Q: What is the target, and what are the starting sequences paired here? I have these two.

Target: MTQQPVPQQPMSQALSQELTLHCLDGRGRSLELAASFGYDPRDPYAVWITFPNPAGDVRWAMSRSTLRRGMTDPAGQGDLQAWPSIDEDGRAVVVLEFHSPDGRLVAQAHTDAVHQFLTRSLALVPAGTESDHLDLDGLVAALLGSAAQ

Binder: KFYQSKEAEKILSGLSKKQREKLKKQWLKEYKEYVEKYKKAEKEYNKIKDTGDKKEILRLELEMEYASMMIDHLEILIRAVGDENVKKYFKYNR

Computed backbone of the complex, before any changes:
């Protein structure tokens, strides 16, 4: 049986944090969805939000700095926004709003969970050091088309 | 901030005076706890900000940001309880 060749990158360093998001329906009621935040040092500026789905996972990307700012102030523009709010129980939340041609998602994450995730991601790749984690040699090689060498 | 104040007022609508006092006491306790967390992180940050490990400096900065946000959040809730003289509770760094 042949294993599918998946790149064995330093995925043991990638971060995944499961959490419950509270999506608001058209009546303002909260619907709970399982989700995960993901951070991979090889894509060091982005955080990923994944919604498991039997028909295939739905993934959204947001800049890590936008998510961080969204804990305290409205941040982001256009299709990807975050801002602080308060849920129906008086807990601090970050509202995450995603737009695509296929739909709009508005969800709330408890701010303590966002803070924990950001703390973990910054321990992996401190802000301001993201470029150190790019594979620049591989990128240069790909751009130059290094001949068999 | 105005939008968050409106959300806080919704939470408190329909609550009895006794229920609001219980929440106010809870939120004031949490407020004091986050002020202490902020002060601890700030003290450690000030020790190392010019010469310390970059990872630790950034961790402390995020910790202070989070504590400051929670202080602001709790101030909004405490003000929404509708208590006069709430300013006397907010004498820490704000």
């Amino acid at each position: 049986m042949t294993q599918q060749p998946v790149p064995q990158q330093p995925m043991s360093q990638a971060l995944s944090q499961e959490l419950t998001l509270h999506c608001l329906d058209g009546r303002g009621r909260s619907l709970e969805l399982a989700a995960s935040f993901g951070y991979d040092p090889r894509d060091p500026y982005a955080v990923w939000i994944t919604f498991p789905n039997p028909a295939g996972d739905v993934r959204w990307a947001m800049s890590r700095s936008t998510l961080r700012r969204g804990m305290t102030d409205p941040a982001g523009q256009g299709d990807l926004q975050a801002w602080p709010s308060i849920d129906e129980d008086g807990r601090a939340v970050v509202v995450l709003e995603f737009h695509s041609p296929d739909g709009r998602l508005v969800a709330q994450a408890h701010t303590d969970a966002v803070h924990q995730f950001l703390t973990r991601s910054l321990a992996l790749v401190p802000a301001g050091t993201e470029s150190d984690h790019l594979d620049l040699d591989g990128l240069v090689a790909a751009l130059l088309g290094s001949a068999a060498q | 901030k105005f939008y968050q104040s409106k959300e806080a007022e919704k939470i408190l609508s329909g609550l009895s005076k006794k229920q609001r006092e219980k929440l106010k006491k809870q939120w004031l306790k949490e407020y004091k706890e986050y002020v202490e967390k902020y002060k601890k992180a700030e003290k450690e940050y000030n020790k190392i900000k010019d010469t310390g490990d970059k990872k630790e400096i950034l961790r402390l900065e995020l910790e202070m940001e989070y504590a400051s946000m929670m202080i602001d959040h709790l101030e909004i809730l405490i003000r929404a309880v509708g208590d006069e003289n709430v300013k006397k509770y907010f004498k820490y760094n704000r």

A: The target is SsgB, a sporulation-specific cell division protein from Nocardioides, and its partner is a 94-residue minibinder. All structures and binding effects here come from calculation, not experiment.

Q: Where is the site?

A: It spans a helical face of the target, including R68, T72, H115, T119 and L122, and a strand-and-loop stretch from I86 to A92. The binder initially meets it mostly through helix 3.

Q: What does M69->Q do in that helix?

A: It is predicted to impair binding severely. Binder M69 rests against target T72, A92 and T111, whereas the mutant has no reliable placement. A polar amide probably suits these methyl-bearing neighbours poorly.

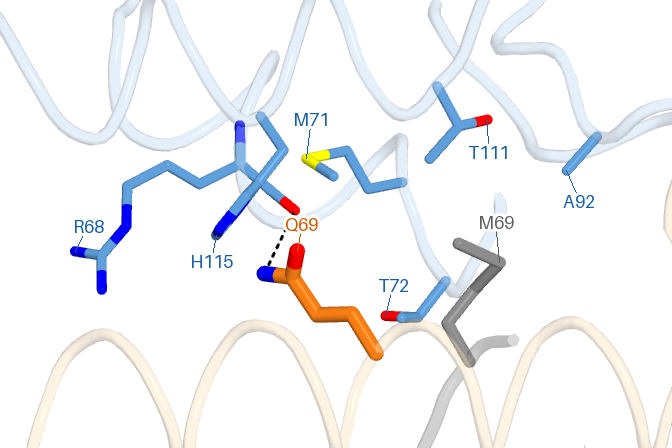
M69->Q near target T72, A92 and T111, with the old side chain gray, the new one orange and target residues blue. The close-ups each come from a single predicted structure, whose polar contacts are dashed; the discussion ignores those that don't recur across predictions.

Q: And Q4->L + E63->R?

A: Computed binding goes down sharply. Loop residue Q4 lies against target I86, and E63 in helix 3 grazes target H115. The mutant cannot be positioned with confidence, and neither mutation can be singled out.

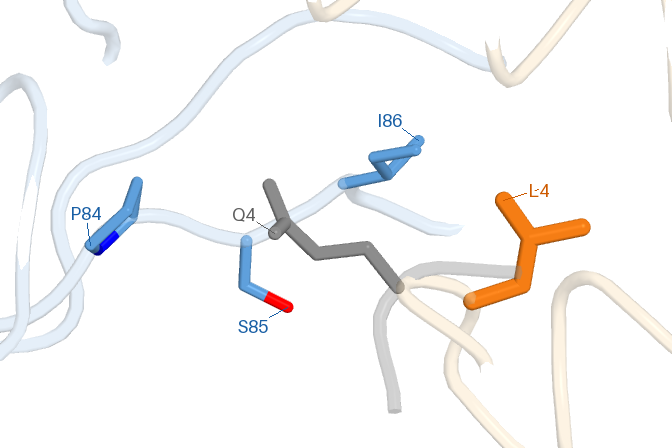
Q4->L overlaid on the earlier pose, near target P84, S85 and I86.

Q: What about Q4->F + L62->N?

A: The predicted effect is strongly negative, again without a dependable pose. In helix 3, L62 nestles among target R68, H115, L118, T119 and L122. Asparagine plausibly sacrifices that hydrophobic packing, though F4 may contribute.

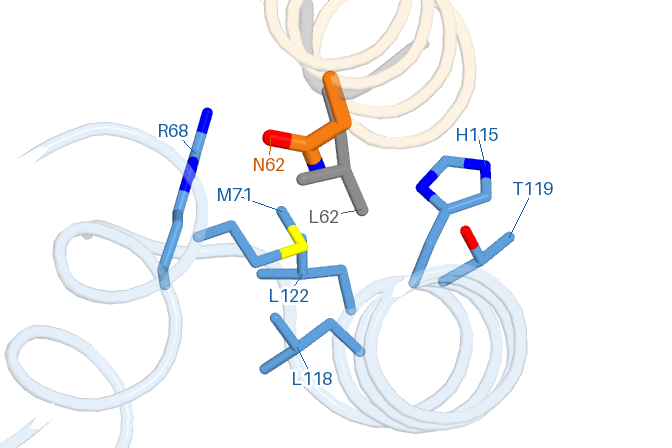
L62->N overlaid on the earlier pose, near target H115, L118, T119 and L122.

Q: How does L23->F fare in helix 2?

A: Predicted affinity is higher, so this mutant becomes the incumbent, the design that mutations now build on. L23 has no lasting target contact, but the larger ring reaches target D89 and G90.

The binder also shifts. Its Y3 settles against target P74, W83 and P84, while I11 leaves target E88 and K55 leaves target A123 and P126. The gain may reflect both the ring and the repositioning.

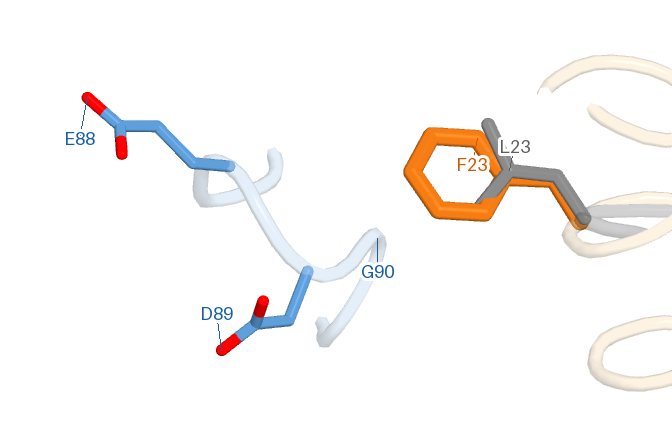
L23->F near target E88, D89 and G90, with the old binder overlaid on the new pose.

Q: What follows from F2->Y + Y3->F?

A: The mutant is inferior by the score. In the N-terminal loop, F2 leans on target T72 and P84, but Y2 only brushes target D73. F3 keeps target P84 while losing P74 and W83, and binder S5 loses its hydrogen bond to target S85. Hydroxyl placement seems to matter on one or both rings.

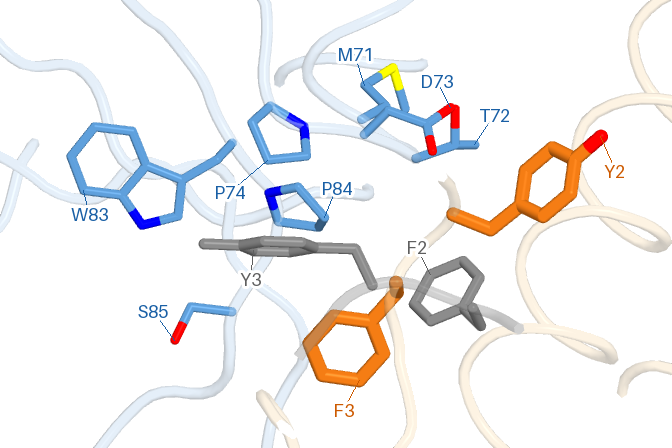
F2->Y + Y3->F near target T72, D73, P74, W83 and P84.

Q: And L62->M?

A: Computed binding goes down. Methionine retains leucine's contacts with target T119 and L122 and adds H115. Binder L58 gains target A123, but binder Y66 loses target M71. These contacts give no clear explanation; methionine's flexibility may carry a cost.

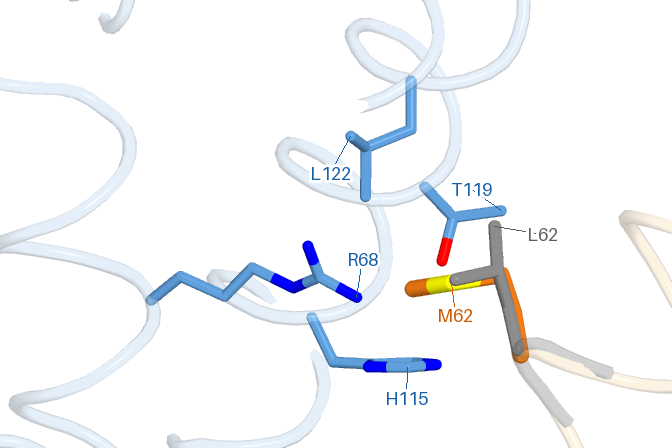
L62->M near target R68, H115, T119 and L122.

Q: What does E7->L + L62->I give?

A: Predicted affinity is much lower. E7 in helix 1 hydrogen-bonds to target W83, which a leucine side chain cannot do, and L7 lies against target P84 instead. Binder Y3 loses target W83 and P84, and S5 loses its bond to target S85. Since I62 still meets target T119 and L122, suspicion falls on L7, without proof.

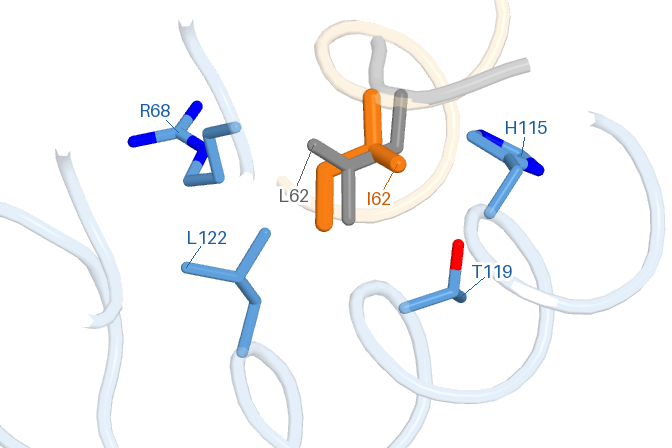
L62->I near target R68, H115, T119 and L122.

Q: What about W27->Y + K88->E?

A: The pair is predicted to improve binding and joins F23 in the incumbent. In helix 2, W27 touches target I86 and G90 and hydrogen-bonds to the G90 backbone. The smaller tyrosine keeps both interactions with G90, although binder Q26 loses its bond to the target's D89 backbone.

Binder position 88, in helix 4, has no persistent target contact as either residue. The contacts do not explain the gain or show which mutation supplies it.

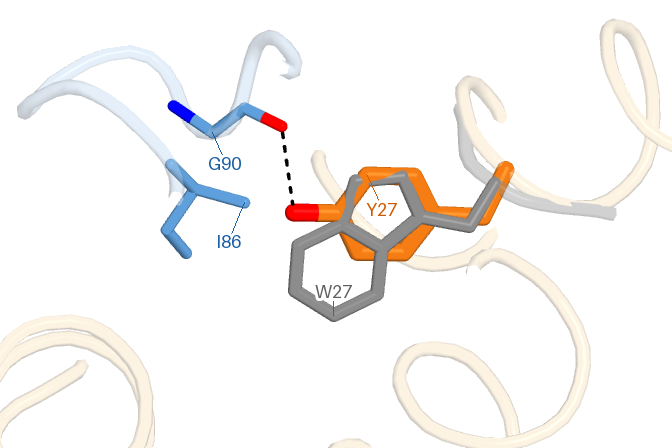
W27->Y near target I86 and G90.

Q: How does S5->K + E65->D compare?

A: It is far inferior to the incumbent by the score. K5 gives up serine's hydrogen bond to target S85, D65 in helix 3 loses the salt bridge to target R68, and binder A8 parts from target I86. Lysine may be too long and aspartate too short, but their effects cannot be separated.

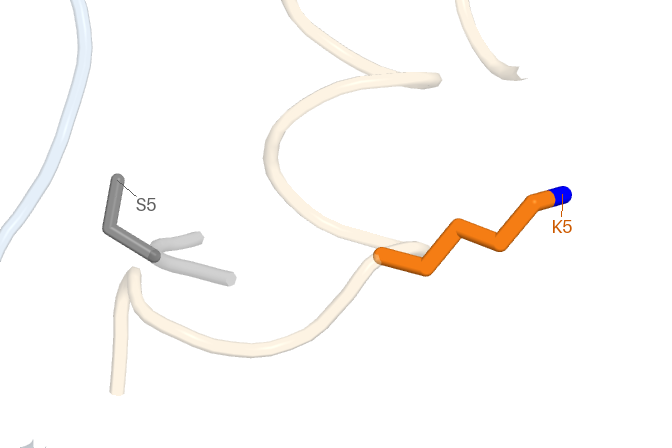
S5->K with the old binder overlaid on the new pose and no target residue near enough to draw.

Q: And Q26->A?

A: Computed binding goes down steeply. Q26 in helix 2 only skims target D89, G90 and R91, and alanine makes no lasting contact. Such light contacts hardly account for so large an effect.

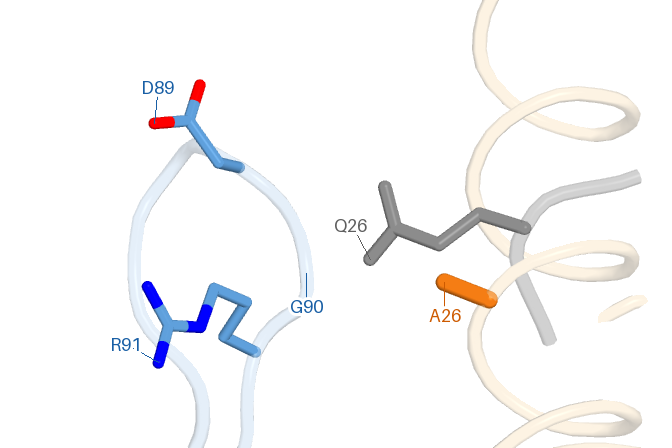
Q26->A near target D89, G90 and R91.

Q: What happens with Q26->E + Y27->W?

A: The predicted effect is large and negative. E26 disengages from the target, and W27 only grazes target G90, without tyrosine's hydrogen bond. The binder shifts, separating its S5, A8 and Y66 from their interactions with target S85, I86 and D112, respectively. Tryptophan makes the G90 bond in an earlier design, so repulsion between E26 and target D89 is one possible cause.

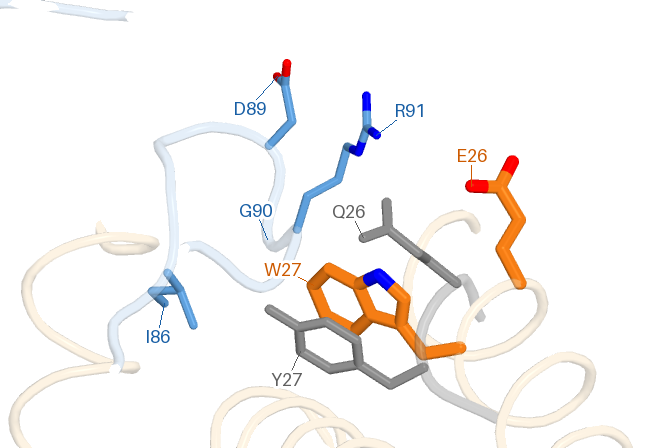
Q26->E + Y27->W near target I86, D89, G90 and R91.

Q: What about E7->T + E65->D?

A: This is predicted to impair binding greatly. T7 loses the hydrogen bond to target W83, and D65 scarcely reaches target R68, glutamate's salt-bridge partner. Both replacements are shorter, suggesting that reach matters at one or both positions.

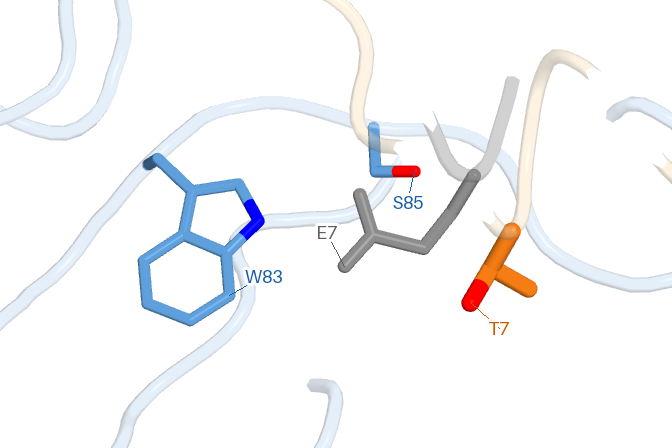
E7->T near target W83 and S85.

Q: And H73->Q in helix 3?

A: Predicted affinity is far lower. In the incumbent, H73 lightly touches target S85, I86 and A92. Glutamine gains a hydrogen bond to the target's M71 backbone, but binder Y3 loses target P84, and Y66 loses target T111 and its bond to the D112 backbone. The new bond apparently fails to repay those losses.

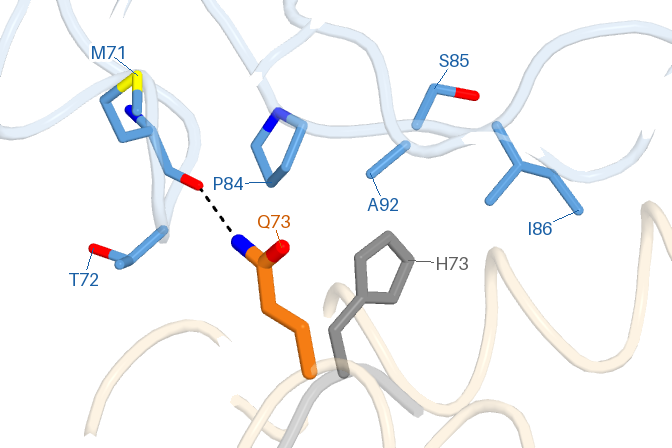
H73->Q near target M71, S85, I86 and A92.

Q: How does Y3->K + I11->V fare?

A: By the score it is greatly inferior, and no trustworthy pose emerges. Y3 lies against target P74, W83 and P84 and bonds backbone to backbone with target T72. I11 in helix 1 touches target I86, D87 and E88. Losing the ring, shortening the aliphatic chain or both could be responsible.

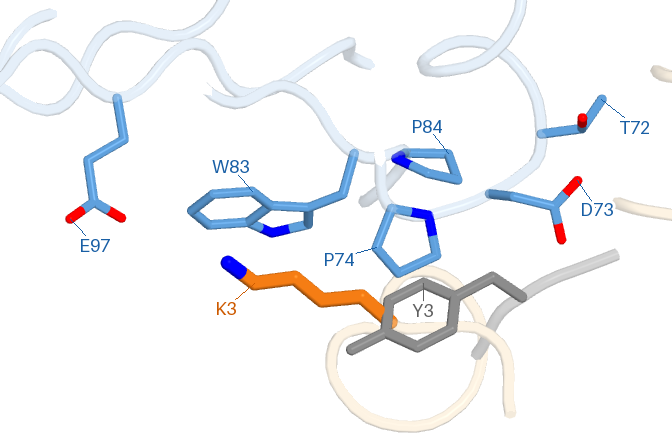
Y3->K overlaid on the earlier pose, near target T72, P74, W83 and P84.

Q: What does Y27->F do?

A: Computed binding goes down drastically, leaving the binder's placement uncertain. Only the hydroxyl is removed, which suggests that tyrosine's hydrogen bond to the target's G90 backbone is an important anchor. Tryptophan can also donate such a bond, while phenylalanine cannot.

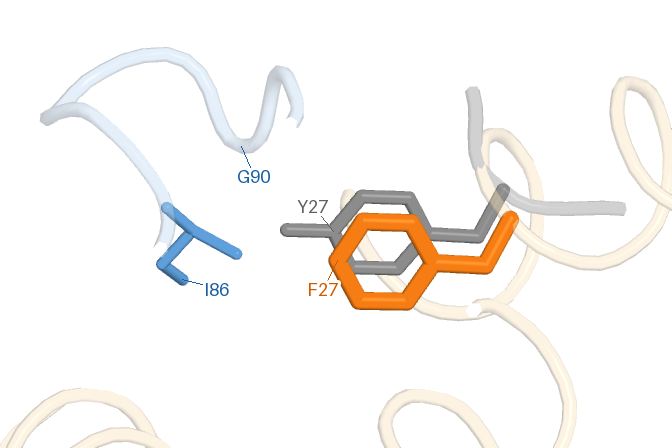
Y27->F near target I86 and G90.

Q: And E7->S?

A: Its predicted effect is negative. Serine trades the hydrogen bond to target W83 for a faint touch on target S85, and binder Y3 loses target P84. As with threonine, polarity without glutamate's length or charge seems insufficient.

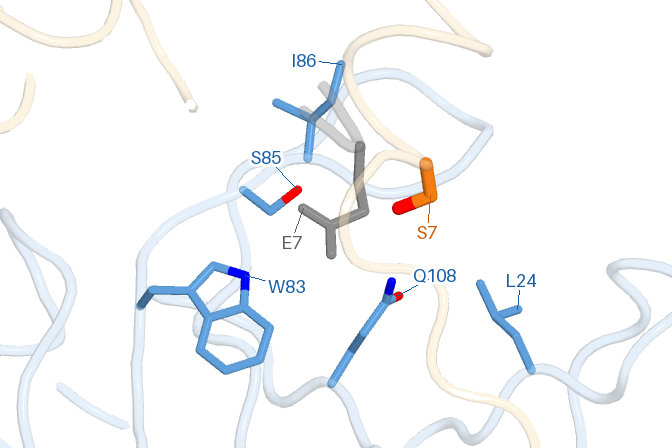
E7->S near target W83, S85 and I86.

Q: Which design is best overall?

A: The incumbent carrying L23->F + W27->Y + K88->E. Its predicted affinity is much higher than the starting design's, and its interface is modelled with confidence.

Final sequence: KFYQSKEAEKILSGLSKKQREKFKKQYLKEYKEYVEKYKKAEKEYNKIKDTGDKKEILRLELEMEYASMMIDHLEILIRAVGDENVKEYFKYNR

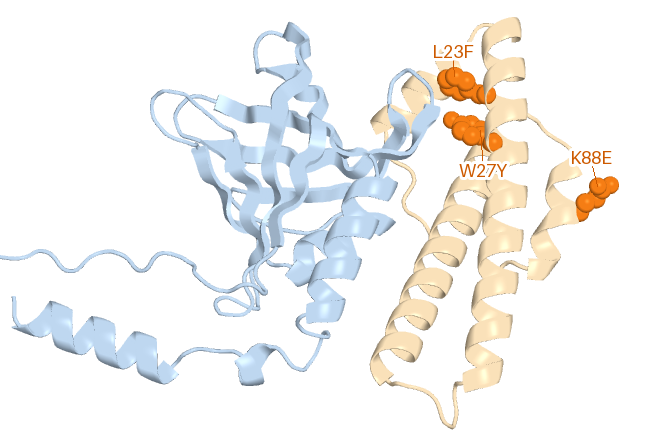
The final complex, with the target pale blue, the binder pale orange and side chains that differ from the start as orange spheres.

Q: So what does this target want from a binder?

A: At the target's D89 and G90, the predictions favor phenylalanine at binder position 23, glutamine at 26 and an aromatic hydrogen-bond donor at 27. Along target W83 to I86, they favor the rings of F2 and Y3, hydrogen bonds from S5 and E7, and nonpolar packing from A8, I11, L12 and L77.

On the helical face, they favor leucine at 62 against target T119 and L122, methionine at 69 against target M71 and T72, and glutamate at 65 opposite target R68, with Y66 against target T111 and H115. Support for binder positions 2, 3, 5, 11 and 65 comes only from paired mutations, and 8, 12, 66 and 77 are judged on contacts alone.

The predictions argue against amides at 62 or 69, shortening E7 or E65, removing the donor at 27, and replacing Q26 or H73 merely because their contacts look light.